# A nanobody against the helical face of 5-carboxymethyl-2-hydroxymuconate isomerase

Exposed helices rich in polar and charged side chains pose a chemical problem: a binder has to make up for the water it strips from every group it covers. This site, on 5-carboxymethyl-2-hydroxymuconate isomerase from Alphaproteobacteria, was such a surface, and the binder was a nanobody. All structures and binding effects described here were computed, not measured.

Target sequence: MPHMVISYSKALAEKIDIQQLTQAIWDSADKTGLFTPQAIKVRAFPVEHYVTANTDQPFVHVDAKLFEGRTVEQKQSMLSGYFDVIANLVADDVSISVEAIELAKSNYLKR

Starting nanobody: DVQLVESGGGLVQPGGSLRLSCAASESILKFYSLAWYRQGPGEQRELVAVINQYGDIKYADSVKGRFTISRDNAKNMVYLLMSNLRPEDTAVYYCNRRKIGPWGQGTQVTVSS

Computed backbone of the complex, before any changes:
Amino acid sequence: MPHMVISYSKALAEKIDIQQLTQAIWDSADKTGLFTPQAIKVRAFPVEHYVTANTDQPFVHVDAKLFEGRTVEQKQSMLSGYFDVIANLVADDVSISVEAIELAKSNYLKR
Amino acid sequence: DVQLVESGGGLVQPGGSLRLSCAASESILKFYSLAWYRQGPGEQRELVAVINQYGDIKYADSVKGRFTISRDNAKNMVYLLMSNLRPEDTAVYYCNRRKIGPWGQGTQVTVSS
């Protein structure tokens, strides 16, 4: 844990490098100092069918899944970092949102 | 909701310098990416400079080498030092969190002989 799950409007891949976006999110997560680098996982899913502001405005959304126990300030700093790296890569008309999703350690297994 | 207030604008001759200030209403600026924008008469608002919470900086090509963005987290301040000013730098200057929050009133910079 953590997992950053990126949803993006499919056509955005014609304008930006999605692998670069996933790497930028990974780098931002590492820079927080909140996570062991080996535990940081980032992935991106294209969305073909969507409505944004009653139109087809392009978007990027990040679900940042992490364990409970971080302060509000730590989560806000992390989310601000994700927002900033997305804003550096996409056009000004792209809708950007990021959210923190906390879970208990008892709800998570990995090998 | 962080409120951002711009100041330091004024009338200056070409080649002159001016320092703009952006004051936050709360002490959480150290967690945010902050940016200066400007809007000239009849123009769209454009990005001028950005500084993130780690101190990484990006400038618009039109101001590189003339403008310097900086932040003072202890004072909750972000600054834009503008040097070698030109008539085309005339605009209302705004400080914002990368378009997340509301816009302030801005501060007018006029470069004229």

Residues are numbered sequentially along each chain, not by an antibody scheme. Each variant was compared with the parent, meaning the best design up to that point.

## CDR3 and the end of CDR1

Binder Arg98, which lay against target Phe83, formed a salt bridge with Asp84 and hydrogen-bonded to Asn88, was mutated to Lys. Once Lys98 was in the sequence, predicted affinity was lower. The variant could not be placed reliably on the target. Lysine keeps the charge, so the reach and hydrogen bonding of arginine's guanidinium group probably mattered.

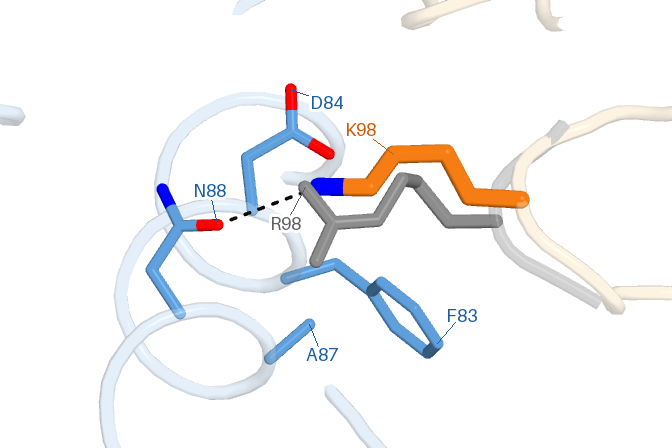
Arg98 to Lys, with the old side chain gray, the new one orange, and target Phe83, Asp84, Ala87 and Asn88 blue. These views use one predicted model apiece and draw its polar contacts as dashes; the discussion ignores those that don't recur across predictions.

Leu34 to Met changed a CDR1 residue that had no consistent contact with the target. In this binder, the mutation did not appreciably alter predicted binding, and it was not kept. Methionine made no lasting contact either, which may explain the tolerance.

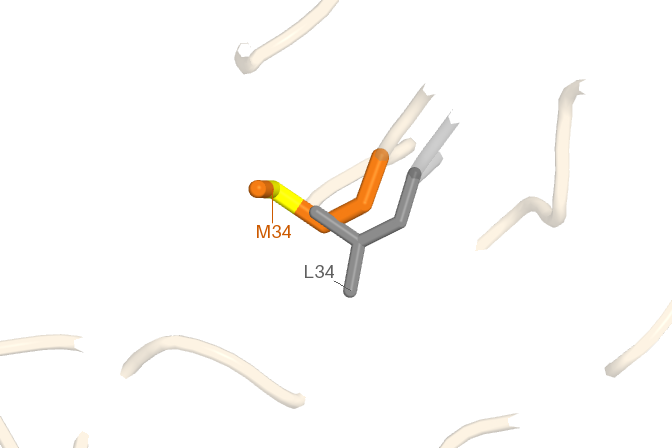
Leu34 to Met, with no target residue near enough to draw.

## CDR2 and its approach to the helices

Binder Gln53, hydrogen-bonded to the backbone of target Ser77, was mutated to Leu. The effect on computed binding was roughly neutral, and Gln53 stayed. Leucine rested against Ser77, binder Lys58 gained contact with target Asn88, and binder Phe31 lost its contact with Ser77. These gains and losses may have cancelled.

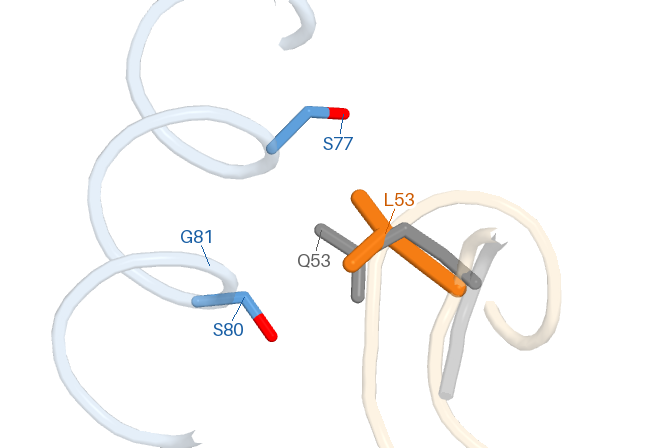
Gln53 to Leu beside target Ser77, Ser80 and Gly81.

Asn52 to Ala shortened a binder side chain that only grazed target Asp84. The mutant was expected to bind less avidly than the parent, and no dependable bound arrangement emerged. So faint a contact hardly explains the loss, although the amide may have helped shape the loop or accommodate the carboxylate.

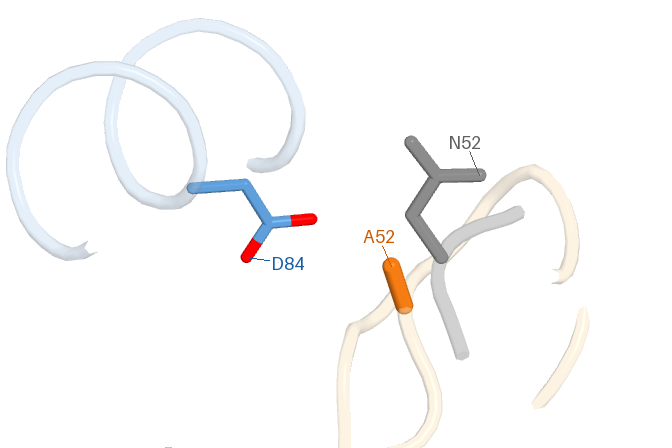
Asn52 to Ala next to target Asp84.

Binder Asp56, the salt-bridge partner of target Lys31, was mutated to Gln. This form was predicted to grip the target less tightly. Its placement was uncertain, but removal of the negative charge facing the lysine was a likely cause.

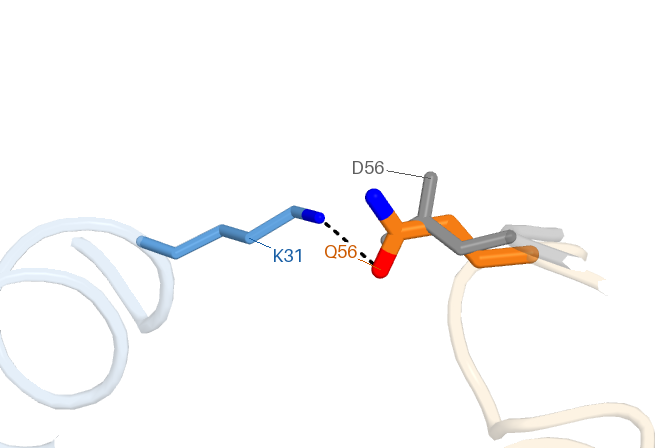
Asp56 to Gln opposite target Lys31.

Binder Tyr54, which leaned on the same target lysine, was mutated to Arg. With Arg54 in the sequence, computed affinity was lower, and the complex was poorly defined. An aromatic ring can cover the hydrocarbon stem of a lysine. Arginine probably did this less well, and it also brought a like charge close.

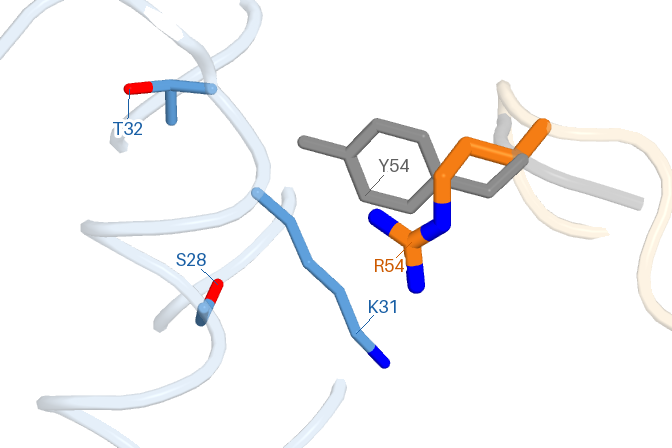
Tyr54 to Arg near target Ser28, Lys31 and Thr32.

Tyr54 to Thr put a small, uncharged residue in place of the ring on target Lys31. In this binder, the mutation reduced predicted binding and left no clear binding geometry. Since threonine adds no charge, loss of the ring was the simplest explanation for both Tyr54 results.

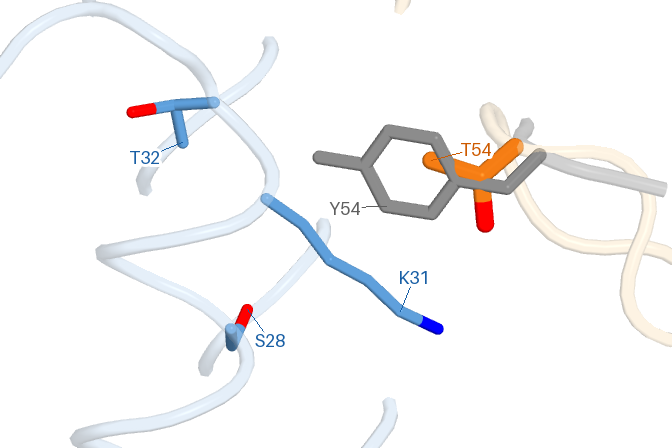
Tyr54 to Thr near target Ser28, Lys31 and Thr32.

Asn52 to Phe introduced a large ring where the binder had brushed target Asp84. The effect on modelled binding was detrimental, and no trustworthy contacts could be assigned. Together with the alanine result, this suggested that the position needed asparagine's particular size and polarity.

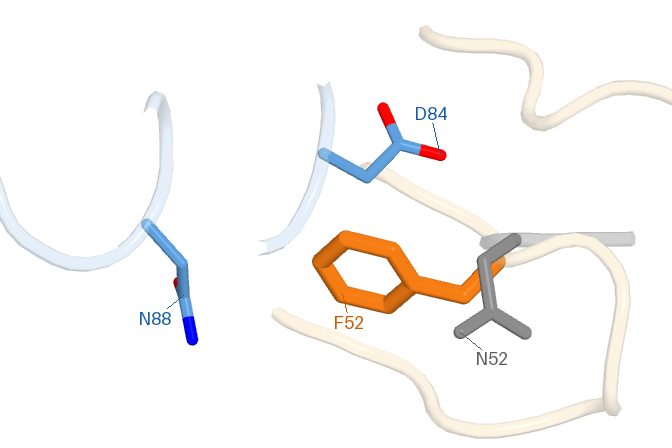
Asn52 to Phe with target Asp84 and Asn88.

Binder Val50, also in marginal contact with target Asp84, was mutated to Met. The mutant was predicted to bind less avidly than the parent and did not settle convincingly on the target. The contacts gave no clear reason, though the longer side chain may have crowded its neighbours.

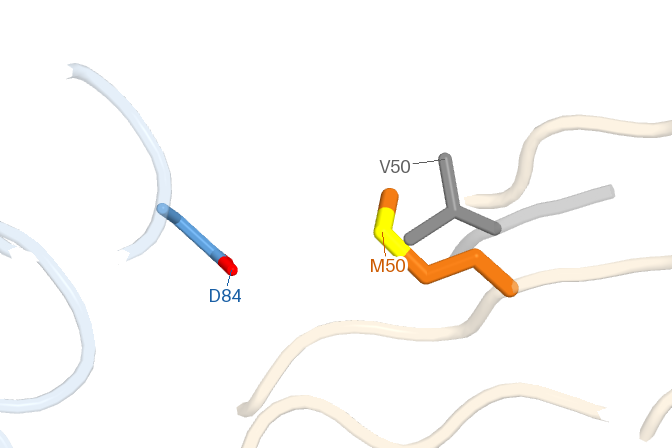
Val50 to Met beside target Asp84.

## CDR1 and the neighbouring CDR2 tip

Phe31 to Leu and Tyr32 to Arg were made together, still in the starting nanobody. Phe31 had rested on target Glu73 and Ser77, while Tyr32 had skimmed target Gln76 and Ser80. The doubly mutated form was expected to grip less tightly. It had no reliable docked position, and this variant alone could not show which mutation was responsible.

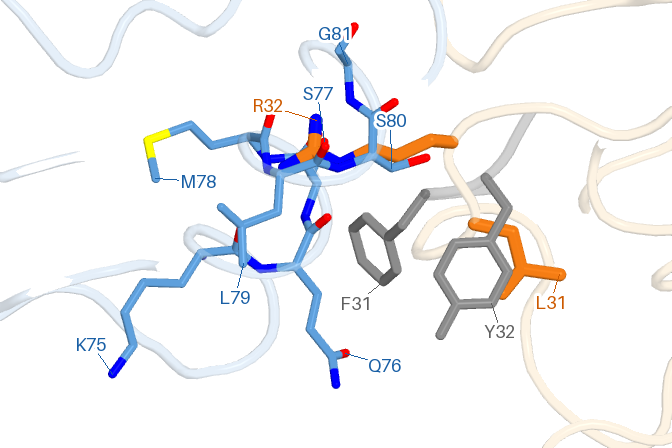
Phe31 to Leu and Tyr32 to Arg, laid onto the parent's pose, along target Lys75 to Gly81.

Binder Ser33, which touched and hydrogen-bonded to target Asp84, was mutated to Ala. Once Ala33 was present, predicted affinity was higher, and this variant became the parent. Alanine still sat against Asp84, binder Tyr32 now packed against target Ser80, and binder Gln53 gained a hydrogen bond to target Ser77. Removing the hydroxyl may have let the loops seat more closely, outweighing the lost bond.

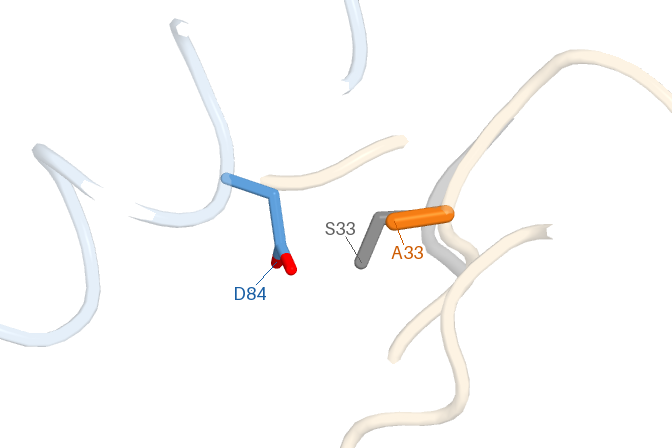
Ser33 to Ala against target Asp84.

Tyr54 to Glu replaced the binder ring lying on target Lys31 with an acid. In this binder, the mutation sharply reduced computed binding, and no credible complex was obtained. A charge complementary to the lysine was apparently no substitute for a broad aromatic surface, in keeping with the Arg and Thr variants.

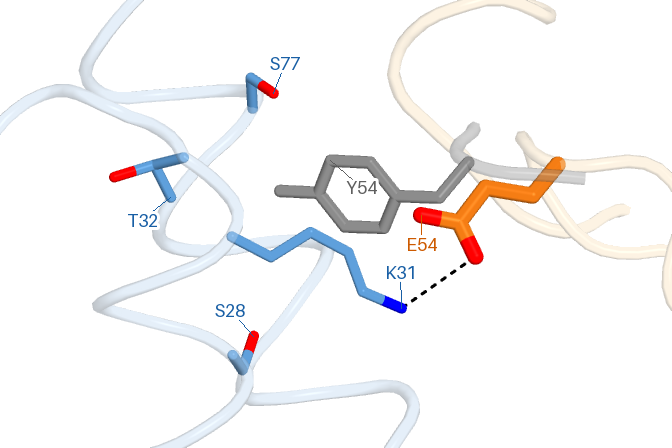
Tyr54 to Glu among target Ser28, Lys31, Thr32 and Ser77.

Phe31 to Leu was then made alone, at the binder position covering target Glu73 and Ser77. Its effect on predicted binding was favorable, and it was carried forward with Ala33. Leucine retained only the Glu73 contact, so the contacts did not explain the gain. The result pointed to Arg32 as the liability in the earlier pair, although the parent had changed since.

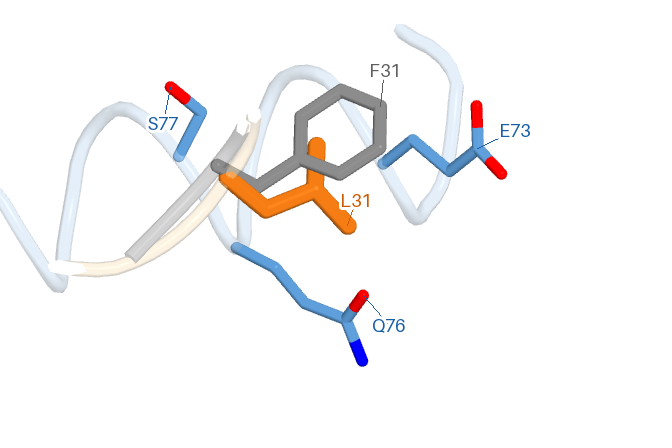
Phe31 to Leu with target Glu73, Gln76 and Ser77.

Binder Tyr32, which by now hydrogen-bonded to target Gln76 and lay across Gln76 and Ser80, was mutated to Asn. The mutant was expected to bind less avidly than the parent. Asparagine made only glancing contact with Ser80 and was probably too short to reach Gln76.

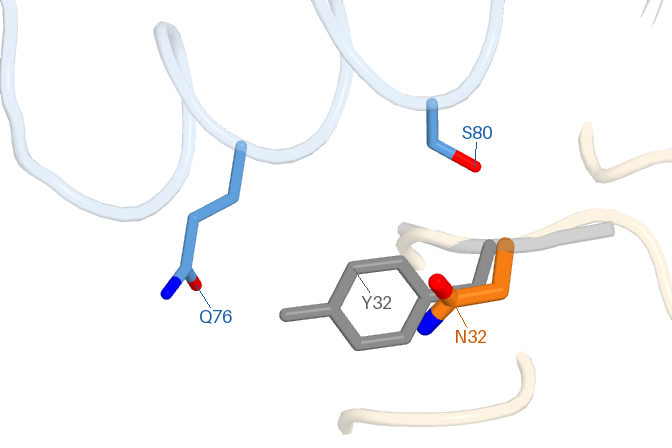
Tyr32 to Asn facing target Gln76 and Ser80.

## CDR3 and the edge of the site

Binder Arg98 was mutated to Tyr. In this parent it had rested on target Phe83 and Ala87, paired with Asp84 and hydrogen-bonded to Asn88. The Tyr98 form was predicted to grip far less tightly, and its position on the target was unresolved. As with lysine, the likely shortfall was an inability to supply charge, hydrogen bonding and flat packing together.

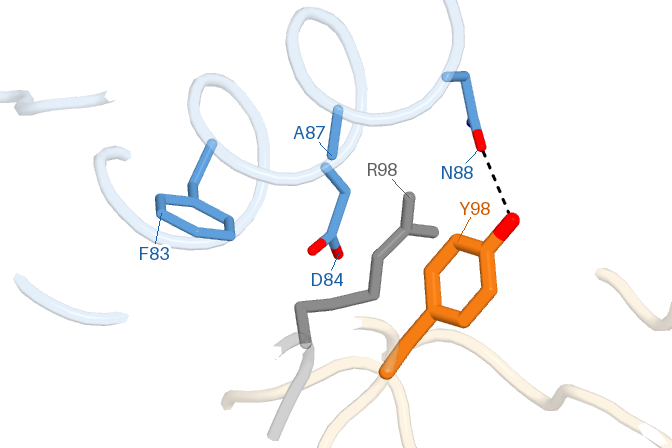
Arg98 to Tyr with target Phe83, Asp84, Ala87 and Asn88.

Leu34 to Met was combined with Lys99 to Ser. Binder Leu34 had no stable target contact, whereas Lys99 touched target Asp92 and formed a salt bridge with it. With both mutations in the sequence, computed affinity was higher, and the variant became the parent.

Neither new residue held a steady contact, but binder Leu31 gained packing and a backbone hydrogen bond with target Ser77, suggesting a shift in how the nanobody sat. Met34 had been neutral in an earlier parent, but Ser99 was never tried alone, so the credit belonged to the pair.

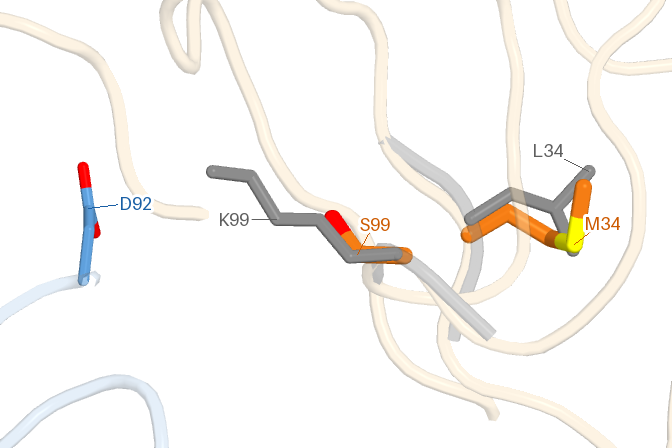
Lys99 to Ser and Leu34 to Met, shown with target Asp92.

## The polar side chains of CDR2

Asn52 to Thr was paired with Asp56 to Gln. Binder Asn52 now hydrogen-bonded to target Asp84, and Asp56 still formed its salt bridge with target Lys31. In this binder, the pair greatly reduced predicted binding. Thr52 scarcely reached Asp84, Gln56 offered Lys31 only a hydrogen bond, and binder Tyr32 lost its packing against target Gln76. Both mutations plausibly contributed, given the earlier losses at each position.

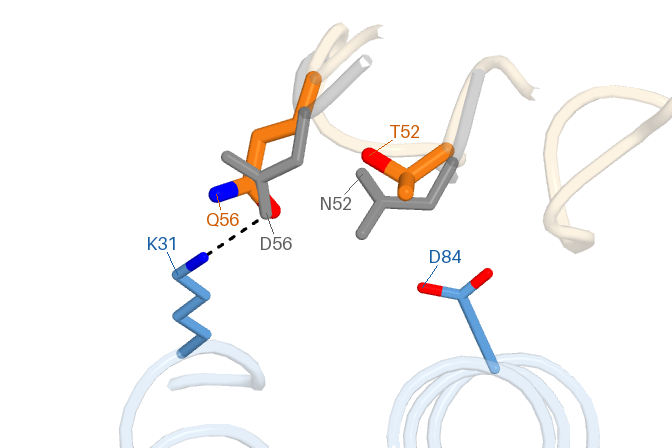
Asn52 to Thr and Asp56 to Gln, with target Asp84 and Lys31.

## CDR1 and CDR3 along the helix

Tyr32 to Phe removed the hydroxyl from the binder residue that hydrogen-bonded to target Gln76 and covered Gln76 and Ser80. The effect on modelled binding was unfavorable. The ring stayed on Ser80 but lost Gln76, and the backbone hydrogen bond from binder Leu31 to target Ser77 disappeared. The hydroxyl therefore seemed to help anchor CDR1.

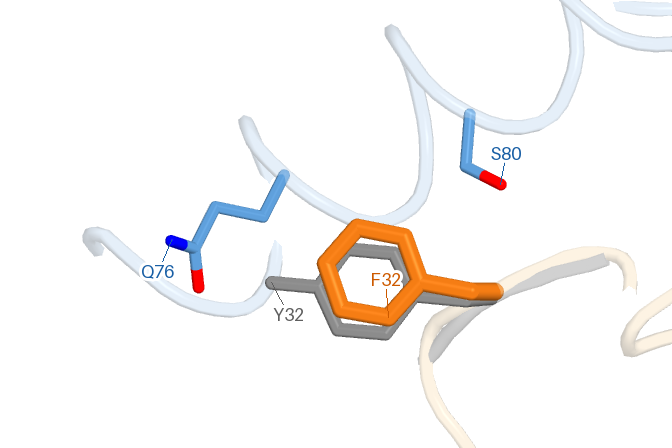
Tyr32 to Phe over target Gln76 and Ser80.

Tyr32 to Leu came with Ile100 to Trp, changing the binder's contact with target Gln76 and Ser80 and a nonpolar contact with target Phe83, respectively. This form was expected to grip far less tightly. Leu32 only brushed Ser80, Trp100 found no consistent partner, and binder Ser99 met Phe83 instead. Lost contacts in both loops probably mattered, but their shares could not be separated.

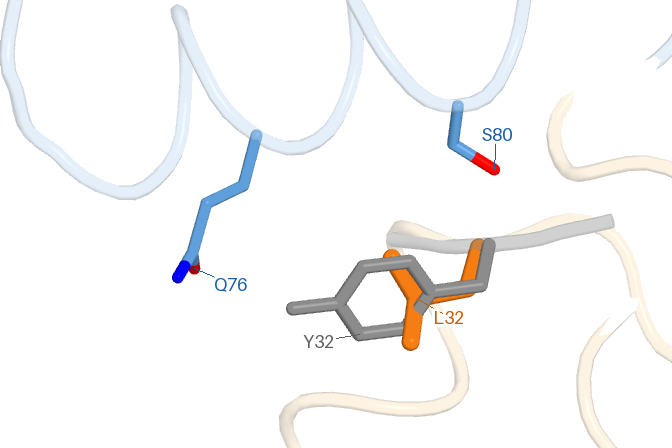
Tyr32 to Leu beside target Gln76 and Ser80.

## The whole interface

The best design carried Phe31 to Leu, Ser33 to Ala, Leu34 to Met and Lys99 to Ser. It was predicted to bind far better than the starting nanobody, although confidence in its modelled interface was only moderate.

Final nanobody: DVQLVESGGGLVQPGGSLRLSCAASESILKLYAMAWYRQGPGEQRELVAVINQYGDIKYADSVKGRFTISRDNAKNMVYLLMSNLRPEDTAVYYCNRRSIGPWGQGTQVTVSS

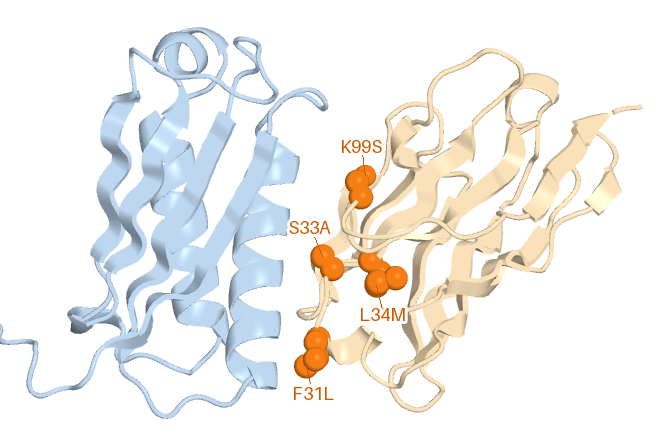
The final complex, with the target pale blue, the binder pale orange, and side chains that differ from the start as orange spheres.

The predictions favored a binder that surrounded target Asp84 with arginine at position 98, asparagine at 52 and a small alanine at 33. At target Lys31, they favored an aromatic ring at binder position 54 and a negative charge at 56. Along target Glu73 to Ser80, they preferred leucine at 31 and tyrosine at 32, hydroxyl included, while position 53 accepted either glutamine or leucine. Binder Ile100 provided a nonpolar contact with target Phe83, though it was never varied alone, and the salt bridge to target Asp92 appeared dispensable.

On these predictions, the changes to avoid were replacing Arg98 (even with lysine), replacing Tyr32, Asn52 or Tyr54, neutralizing Asp56, and lengthening Val50 to methionine. The computed gains came from modest changes beside these residues, with the residues themselves left intact.